Our target is the DDE-1 domain of mouse Tigger transposable element-derived protein 4: YHPKNVFNVKETGLLYRMLPTNTFAFKGETCSVGKLCKDRITLALGTNMDGSEKLPLLIIGKNRAPRCFKGIKSLPVYYEANRTAWMTAAIFEQWMQKLDEKFQAQKRRVVIFVDSCPAHPEVKNLKSIELAFFPSCLSSGFAAMNQGVIKSLKIKYRHCLIKKFLSSVESSKEFTFSLLDAVDTLHLCWRAVTPETIVKSY

Our starting design is a minibinder of 91 residues: GNKEIFEELYEEFRRKAKSHLRRFKRLMKRIKSEEEVIVFILAYQNRLAYIAEAFIEVKHKGLDNIPEESLEEIREHQKALEELLESVERQ

Computed backbone of the complex, before any changes:
């Protein structure tokens, strides 16, 4: 396969509206990681080997029809939901099928590398995509290949989030940040991740 | 085993949470440049988020077979948060 047709995909968790004040506002005498989990989403991201192409983000949330999505004609990302907002075999299959349709429309054949785990099953009837699985024995929750890309995206995202938070403090308004705000922010930040960052991560 | 180490790391994080928050608030007020305060807030938030995300992931995957790398990652993130606060305090 030509490097432009070799992709790697990875998942990472994001506390999409976690703020410094969430740690400031610990009630009583406990900081509870469990309370932070309610705003966790999964990001699934993919890049090709030469850094020339980024796949549309997949975002996995807890609500199939968030109220903030009402009236939205289309999202700039793929969106799925389940009770826990974690990747599952069903969501992975749907995601690969959507990507396969995209690559078929481009008349391309690609290979997509992914970690081996139960949430990443074989997917039948792919026409343009060949799935290749890495052994999961080196899995630590952060893939070494994608650490730079994930860190770049998250730093850019949190910069936007913090600036919006500071604006609300300056105007003495309650801070609000919807899942739609997160989707739009992630989309813009994903576009800003440079080919240079992607190539260095390979 | 690694479950007990995880619980110790979590309890340490809990014990230090109020102190970290107090230090963060104090240091944020000392910084006069708007750009510098944003850099500091971002640095603090990134470190805190990495700690929280790592704890959540370990708890989701289960406490019976925690990879050693996951525990070392948590230690490194907690150390990085402390080092950030100490570094800014010395300025």
């Amino acid at each position: 396969y030509h490097p432009k047709n070799v992709f790697n995909v990875k998942e990472t968790g994001l506390l999409y509206r976690m703020l410094p004040t969430n740690t400031f506002a610990f009630k009583g005498e406990t900081c509870s990681v469990g309370k932070l989990c309610k705003d966790r989403i999964t990001l699934a991201l993919g890049t090709n080997m030469d850094g020339s192409e980024k796949l549309p983000l997949l975002i996995i949330g807890k609500n199939r029809a968030p109220r903030c999505f009402k009236g939205i004609k289309s999202l700039p990302v793929y969106y799925e939901a389940n009770r826990t907002a974690w990747m599952t075999a069903a969501i992975f299959e749907q995601w690969m099928q959507k990507l396969d349709e995209k690559f078929q429309a481009q008349k391309r054949r690609v290979v997509i590398f992914v970690d081996s785990c139960p949430a990443h099953p074989e997917v039948k009837n792919l026409k343009s995509i060949e799935l290749a699985f890495f052994p999961s024995c080196l899995s630590s929750g952060f893939a070494a290949m994608n650490q730079g890309v994930i860190k770049s995206l998250k730093i850019k995202y949190r910069h936007c989030l913090i600036k919006k938070f500071l604006s609300s403090v300056e105007s003495s308004k309650e801070f609000t940040f919807s899942l739609l705000d997160a989707v739009d922010t992630l989309h813009l930040c994903w576009r800003a991740v440079t080919p240079e960052t992607i190539v260095k991560s390979y | 085993g690694n479950k007990e180490i995880f619980e110790e790391l979590y309890e340490e994080f809990r014990r230090k949470a109020k102190s970290h928050l107090r230090r963060f608030k104090r240091l944020m007020k000392r910084i006069k440049s708007e750009e510098e305060v944003i850099v500091f807030i971002l640095a603090y938030q990134n470190r805190l988020a990495y700690i929280a995300e790592a704890f959540i992931e370990v708890k989701h995957k289960g406490l019976d077979n925690i990879p050693e790398e996951s525990l070392e990652e948590i230690r490194e993130h907690q150390k990085a948060l402390e080092e950030l606060l100490e570094s800014v305090e010395r300025q």

The binder meets the site mainly through its second helix. This lies against a target helix carrying basic K154 and R158, hydrophobic I162 and L166, and acidic E170. It also reaches the target's M18 to P20 loop, a strand at L15, and the surface around V33 and W86. All structures and outcomes here are computed, with nothing measured in an assay. We compare each design with the best so far, which we call the parent sequence.

We begin with the binder carrying L21Y/Q45V/I56V, which is predicted to match the parent sequence. On helix 2, Q45 hydrogen bonds to the backbone of target M18. Valine cannot, but it still rests against target P20 and I162. The smaller V56 gives up target L15 and L36, while Y21 on helix 1 trades target F24 for T21 and T23. We keep the parent sequence.

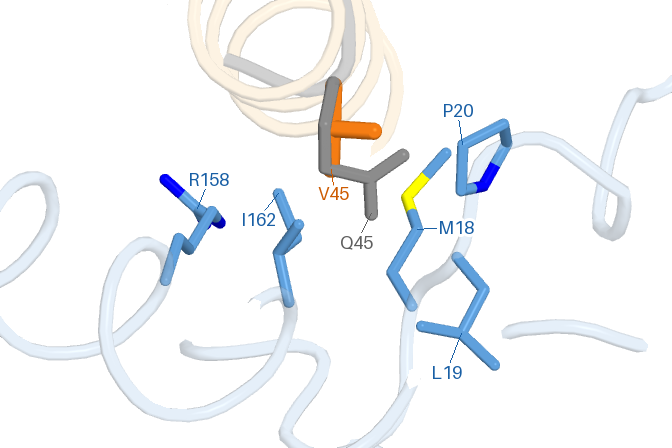
Q45V beside target M18, P20 and I162, with the old side chain gray, the new one orange and target residues blue. In every panel, a dashed line is a polar contact in that particular model; the text goes by what most predictions agree on, which may be fewer bonds.

Next is Y10K/F55Q/H77W, and the computed verdict is an improved binder. Binder Y10 and F55 both lose their contacts with target V33, and W77 on helix 3 finds no steady partner. The binder shifts, bringing its E53 against target L14, and A54 and V58 against target F142. Removing the two rings may permit that move, though no single mutation can take the credit. This becomes the parent sequence.

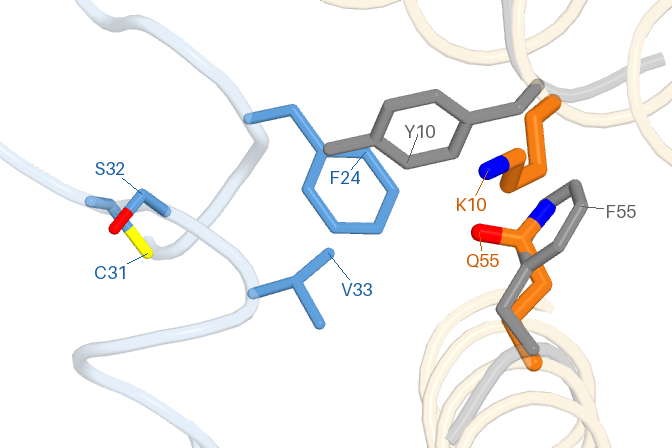
Y10K and F55Q near target F24, C31 and V33.

F6Y/K10V/Q45N/A52L versus the parent sequence is predicted to be equivalent. The shorter amide of N45 keeps the hydrogen bond to target M18, and L52 exchanges target M18 and F24 for L36. Binder positions 6 and 10 stay off the interface. Nothing carries forward.

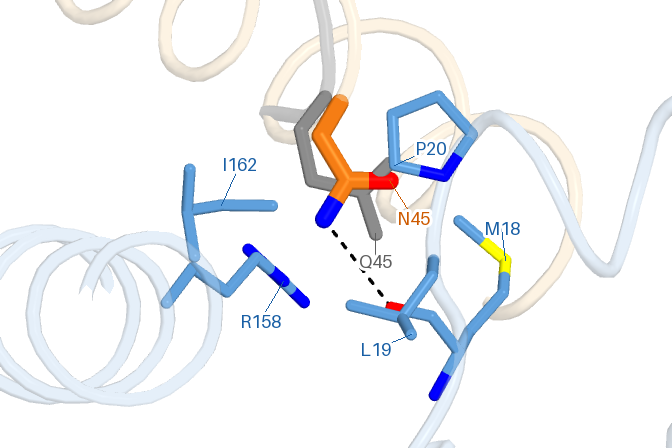
Q45N beside target M18, L19, P20 and I162.

The L42S/Q45N/Y50N/A52L design performs far worse than the parent sequence in the prediction. Binder Y50 lies against target M145 and hydrogen bonds to N146, whereas asparagine only grazes target K154. S42 still touches the target helix, but binder N46 loses its hydrogen bond to target R158 as N45 gains one. Since Q45N and A52L were just tolerated, suspicion falls on L42S and Y50N, at least in this background.

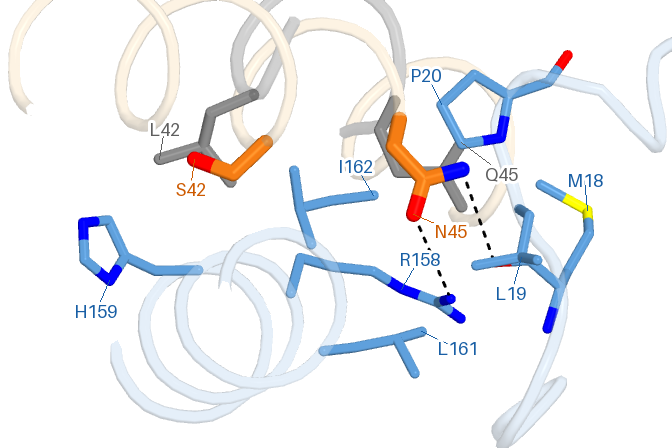
Q45N and L42S near target M18, R158, H159 and I162.

Once F13I/N46Y/V58I is made, the modelled interaction is severely undermined. In the parent sequence, F13 touches target F24, N46 hydrogen bonds to target R158, and V58 touches target F142. The variant cannot be placed reliably, so we have no new contacts to read. Tyrosine may be too bulky at position 46, but that is a guess.

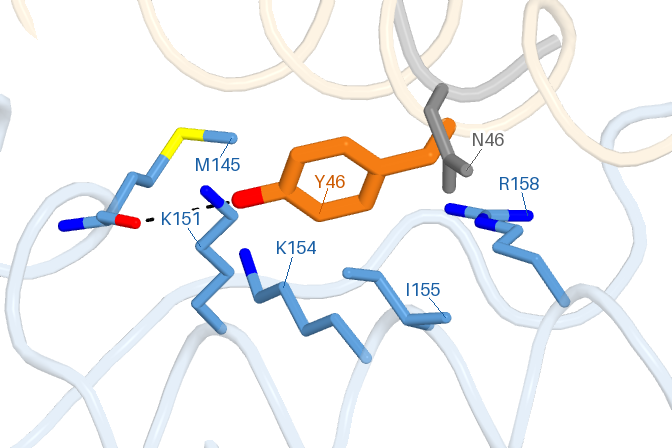
N46Y near target K154, I155 and R158.

With F6Y alone, predicted binding ranks alongside the parent sequence. The mutation adds a hydroxyl to a helix 1 ring that has no steady target contact either way. The binder slides away from target F142, and its R14 reaches the backbone of target E29, for no net gain.

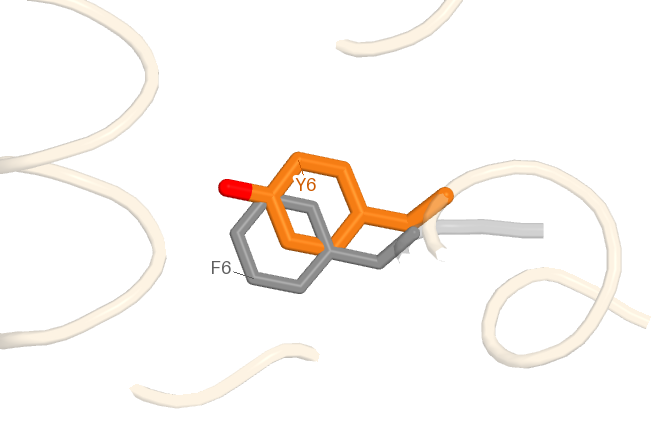
F6Y, with no target residue close enough to draw.

Now take the binder carrying only Q45N, which is expected to match the parent sequence. Asparagine is one methylene shorter than glutamine, yet it keeps both the backbone hydrogen bond to target M18 and the packing with L19, P20 and I162. Either amide seems to serve here, and Q45 stays.

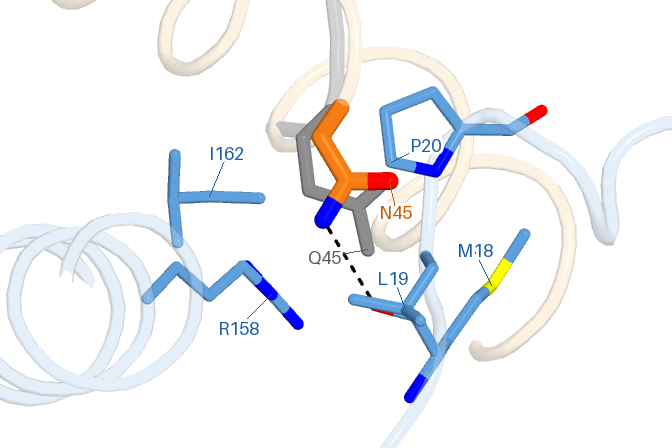
Q45N between target M18, P20 and I162.

For A17L/S70K/L84M, the predicted verdict is an impaired binder. L17 gains packing against target F24 and A25, and position 84 remains out of contact. However, K70 loses serine's contact with target F142, as do binder A54 and V58. F6Y shed those same F142 contacts without penalty, so they do not explain the decline by themselves.

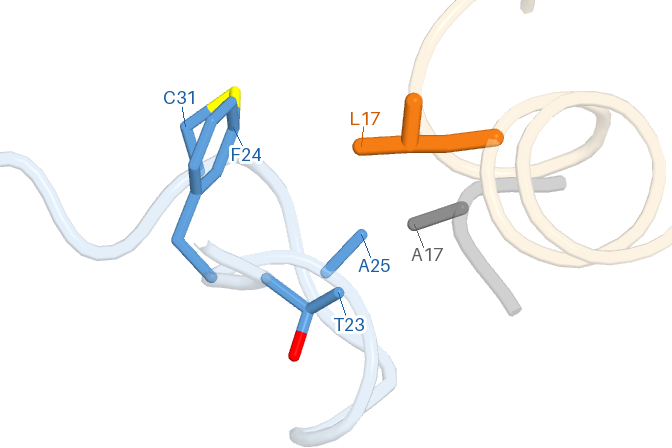
A17L near target T23, F24 and A25.

A17K/L42S/W77Y against the parent sequence is computed to be far weaker. Neither K17 nor Y77 holds a target contact. On helix 2, L42 lies across target R158 and H159, while serine reaches only H159, and the binder's F24 leaves target P20. Two large drops now share L42S, which makes it a suspect, although neither isolates it.

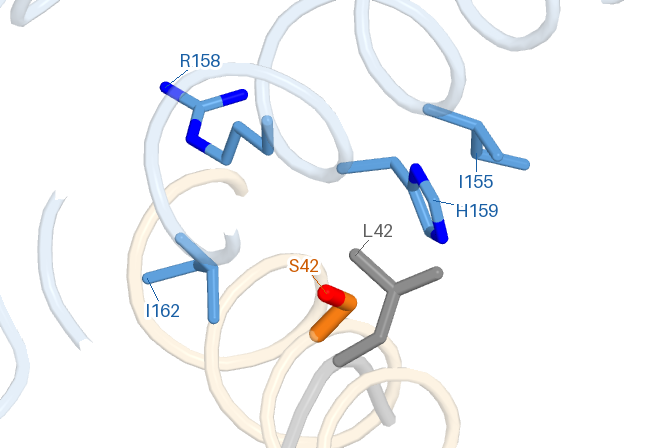
L42S beside target R158, H159 and I162.

The Q45L design is predicted to perform far worse than the parent sequence. Leucine still sits among target M18, L19 and I162, but loses the backbone hydrogen bond and the contact with P20, and the binder shifts. Valine also lacked that bond and was tolerated alongside other mutations. The likely problem is therefore how a longer nonpolar side chain fits against this loop.

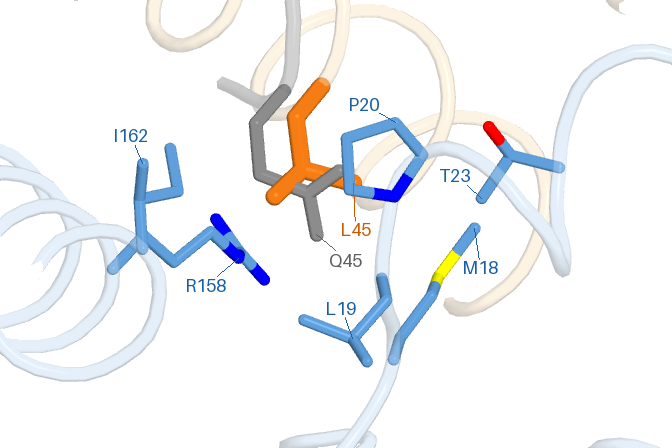
Q45L among target M18, L19, R158 and I162.

Once we make L21R/L48N/I56L/S70K, the predicted interaction is badly undermined. Binder L48 covers the hydrophobic target pair M18 and P20, whereas polar N48 ends up by target T23 and F26. L56 adds target V33 and R40, but R21 and K70 are left without partners. Losing leucine's cover of the loop is one plausible cause among these mutations.

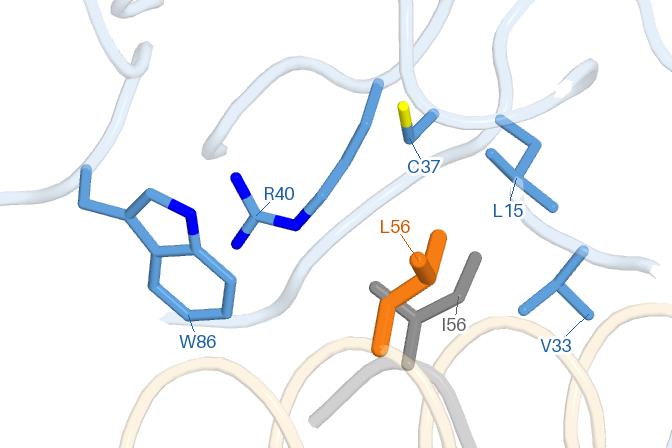
I56L near target L15, V33, C37 and R40.

With Q55V, the binder ranks alongside the parent sequence in the prediction. Glutamine only brushes target F24, while valine nestles against target F24, F26 and V33. That suits a hydrophobic patch, but contacts with target T21 and L14 disappear elsewhere, perhaps offsetting it. We keep Q55.

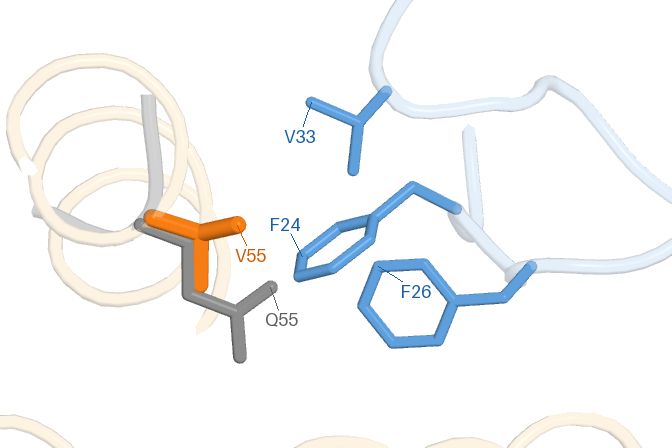
Q55V beside target F24, F26 and V33.

Now consider the binder carrying K10V/E34K/I41A/L42A, which is predicted to outperform the parent sequence. Binder E34 places a negative charge beside target E170, and lysine turns that repulsion into a salt bridge. A41 only skims the target, A42 touches target H159 and I162, and V10 stays clear. The binder resettles, with its M28 on target L166 and I38 on target H159. The charge reversal is an appealing explanation, though the smaller side chains may also help. All four mutations enter the parent sequence.

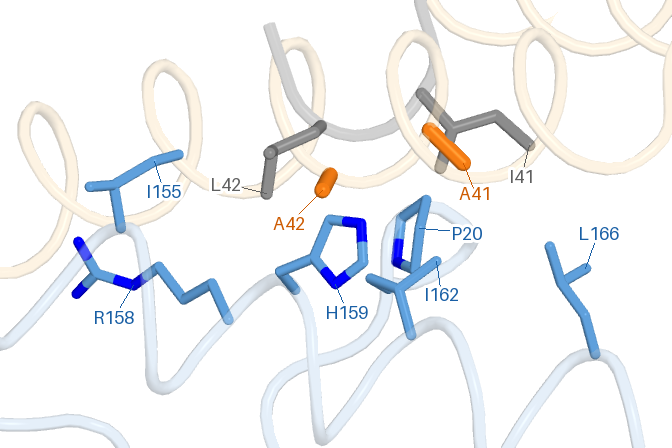
L42A and I41A near target H159, I162 and L166.

For A42V/A49Y/A52F/E53N, the computed verdict is a greatly impaired binder. Binder E53 forms salt bridges with target K154 and R158 and hydrogen bonds to the backbone of L15. Neutral asparagine loses all of this. Y49 makes its own backbone bonds to target L15 and M18, F52 reaches target L36, and V42 keeps alanine's partners, but these apparently cannot make up for the lost carboxylate.

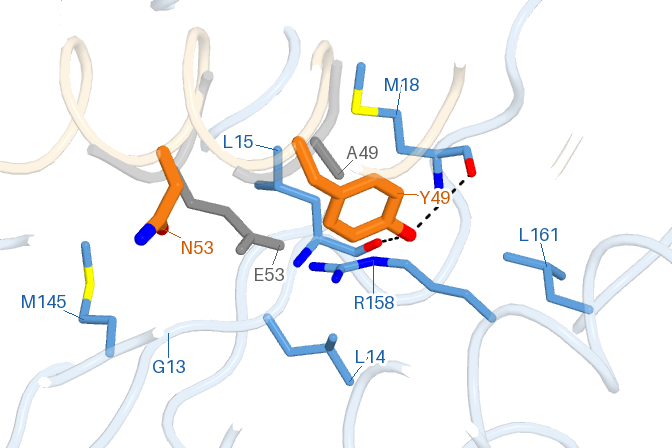
A49Y and E53N near target L15, M18 and R158.

F24W/N46Q/E53H/H60F versus the parent sequence is modelled as far weaker. Q46 retains the hydrogen bond to target R158, and F60 still meets target W86. However, W24 leaves target P20, and H53 lies by target G13, R40 and W86 without glutamate's salt bridges. Again a large drop accompanies the replacement of E53, suggesting that its charge matters.

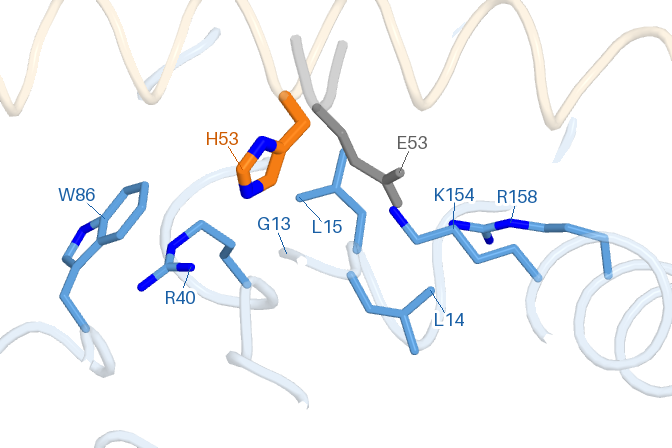
E53H near target R40, W86, K154 and R158.

The L21T/M28A/Q45F/A52L design is expected to bind worse than the parent sequence. F45 reaches target F26 but has no amide for the backbone of M18. A28 loses target L166 and L52 leaves target M18, although T21 gains a backbone bond to target A25. The result fits the idea that large nonpolar residues sit poorly at position 45, without isolating it.

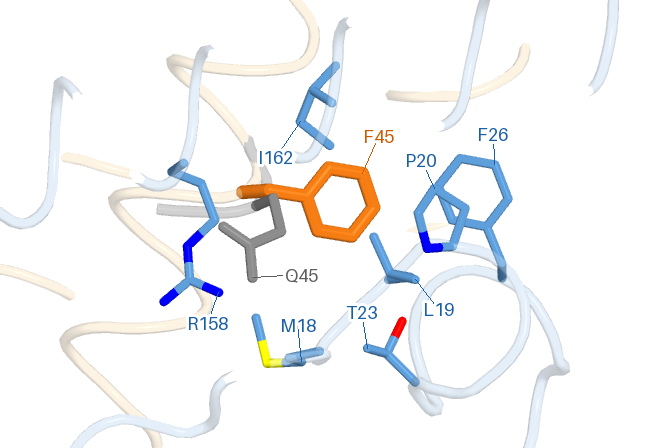
Q45F near target M18, P20, F26 and I162.

Once Q45N is made in the current parent sequence, the predicted interaction is slightly strengthened. N45 keeps the backbone bond to target M18 and adds a hydrogen bond to target R158, while binder N46 gives up its own. This mutation was neutral earlier, so the intervening mutations may have positioned the helix to suit a shorter amide. We carry N45 forward.

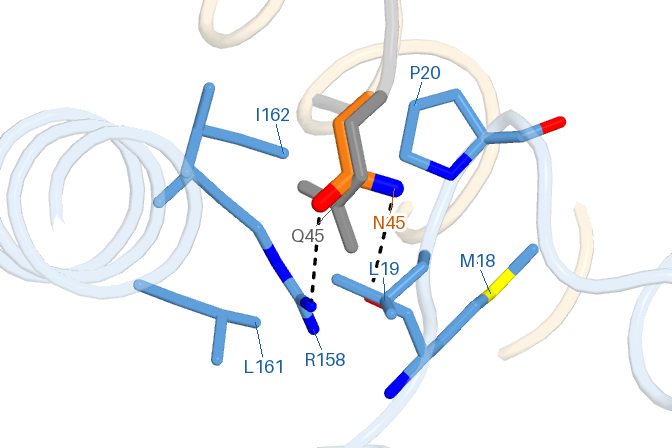
Q45N beside target M18, P20, R158 and I162.

With A42S/Y50N/E73Q/W77Y, predicted binding ranks alongside the parent sequence. S42 keeps target H159 and I162, N50 loses tyrosine's backbone bond to target K151, and the helix 3 mutations release target F142 and K151. Serine at 42 and asparagine at 50 accompanied a large drop earlier, so their cost seems to depend on the surrounding sequence. The parent sequence stays.

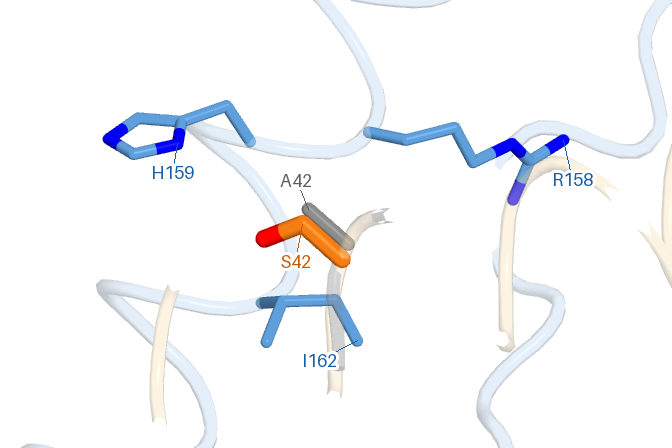
A42S beside target R158, H159 and I162.

Take the binder carrying N46W/A49Y/H60Y, which is predicted to fall far below the parent sequence. W46 and Y49 both gain contacts around target K154, while Y60 trades target W86 for C37. But the binder shifts, and N45 loses its bond to target M18. The added bulk may push helix 2 out of place.

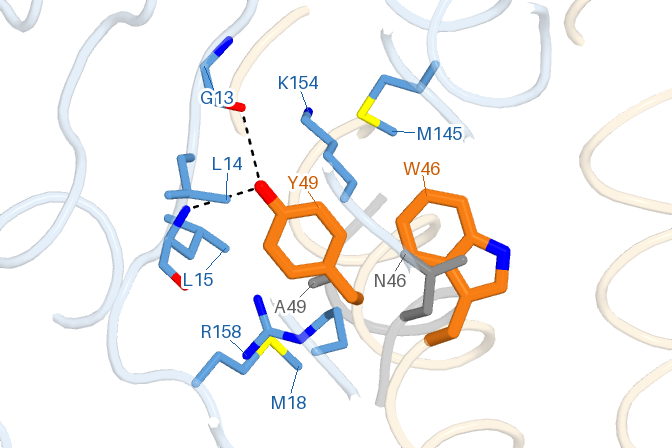
A49Y and N46W near target L15, M18, K154 and R158.

The best design overall carries Y10V/E34K/I41A/L42A/Q45N/F55Q/H77W, and is predicted to bind far better than the start, with a confidently modelled interface: GNKEIFEELVEEFRRKAKSHLRRFKRLMKRIKSKEEVIVFAAAYNNRLAYIAEAQIEVKHKGLDNIPEESLEEIREWQKALEELLESVERQ

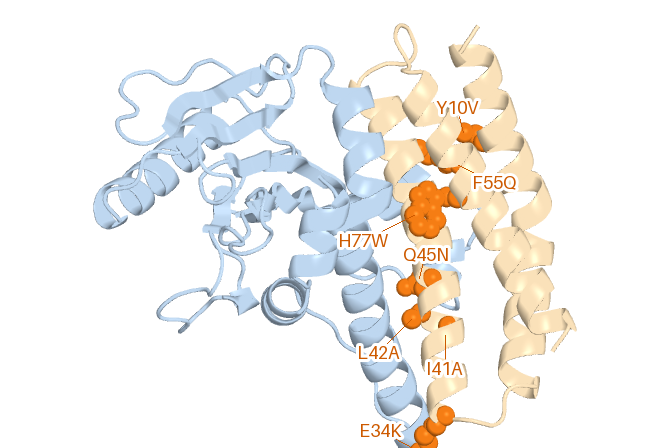
The final complex, with the target pale blue, the binder pale orange and side chains that differ from the start as orange spheres.

So what does this target want? The predictions favor a helix with matching charges: glutamate at binder position 53 for target K154 and R158, and lysine at 34 for target E170. Between them, they favor an amide at 45 for the backbone of target M18, with asparagine slightly ahead in the final background. Around these anchors, the best design puts F24, Y44 and L48 on the target's M18 to P20 loop, I56 on target L15, V33 and C37, and H60 on target W86. It keeps binder positions 41, 42 and 49 small.

The predictions argue against leucine at binder position 45. Less directly, because the mutations come in groups, they argue against phenylalanine there, replacing E53, making 48 polar, and putting large aromatic rings at 46 or 49, even when those rings add contacts.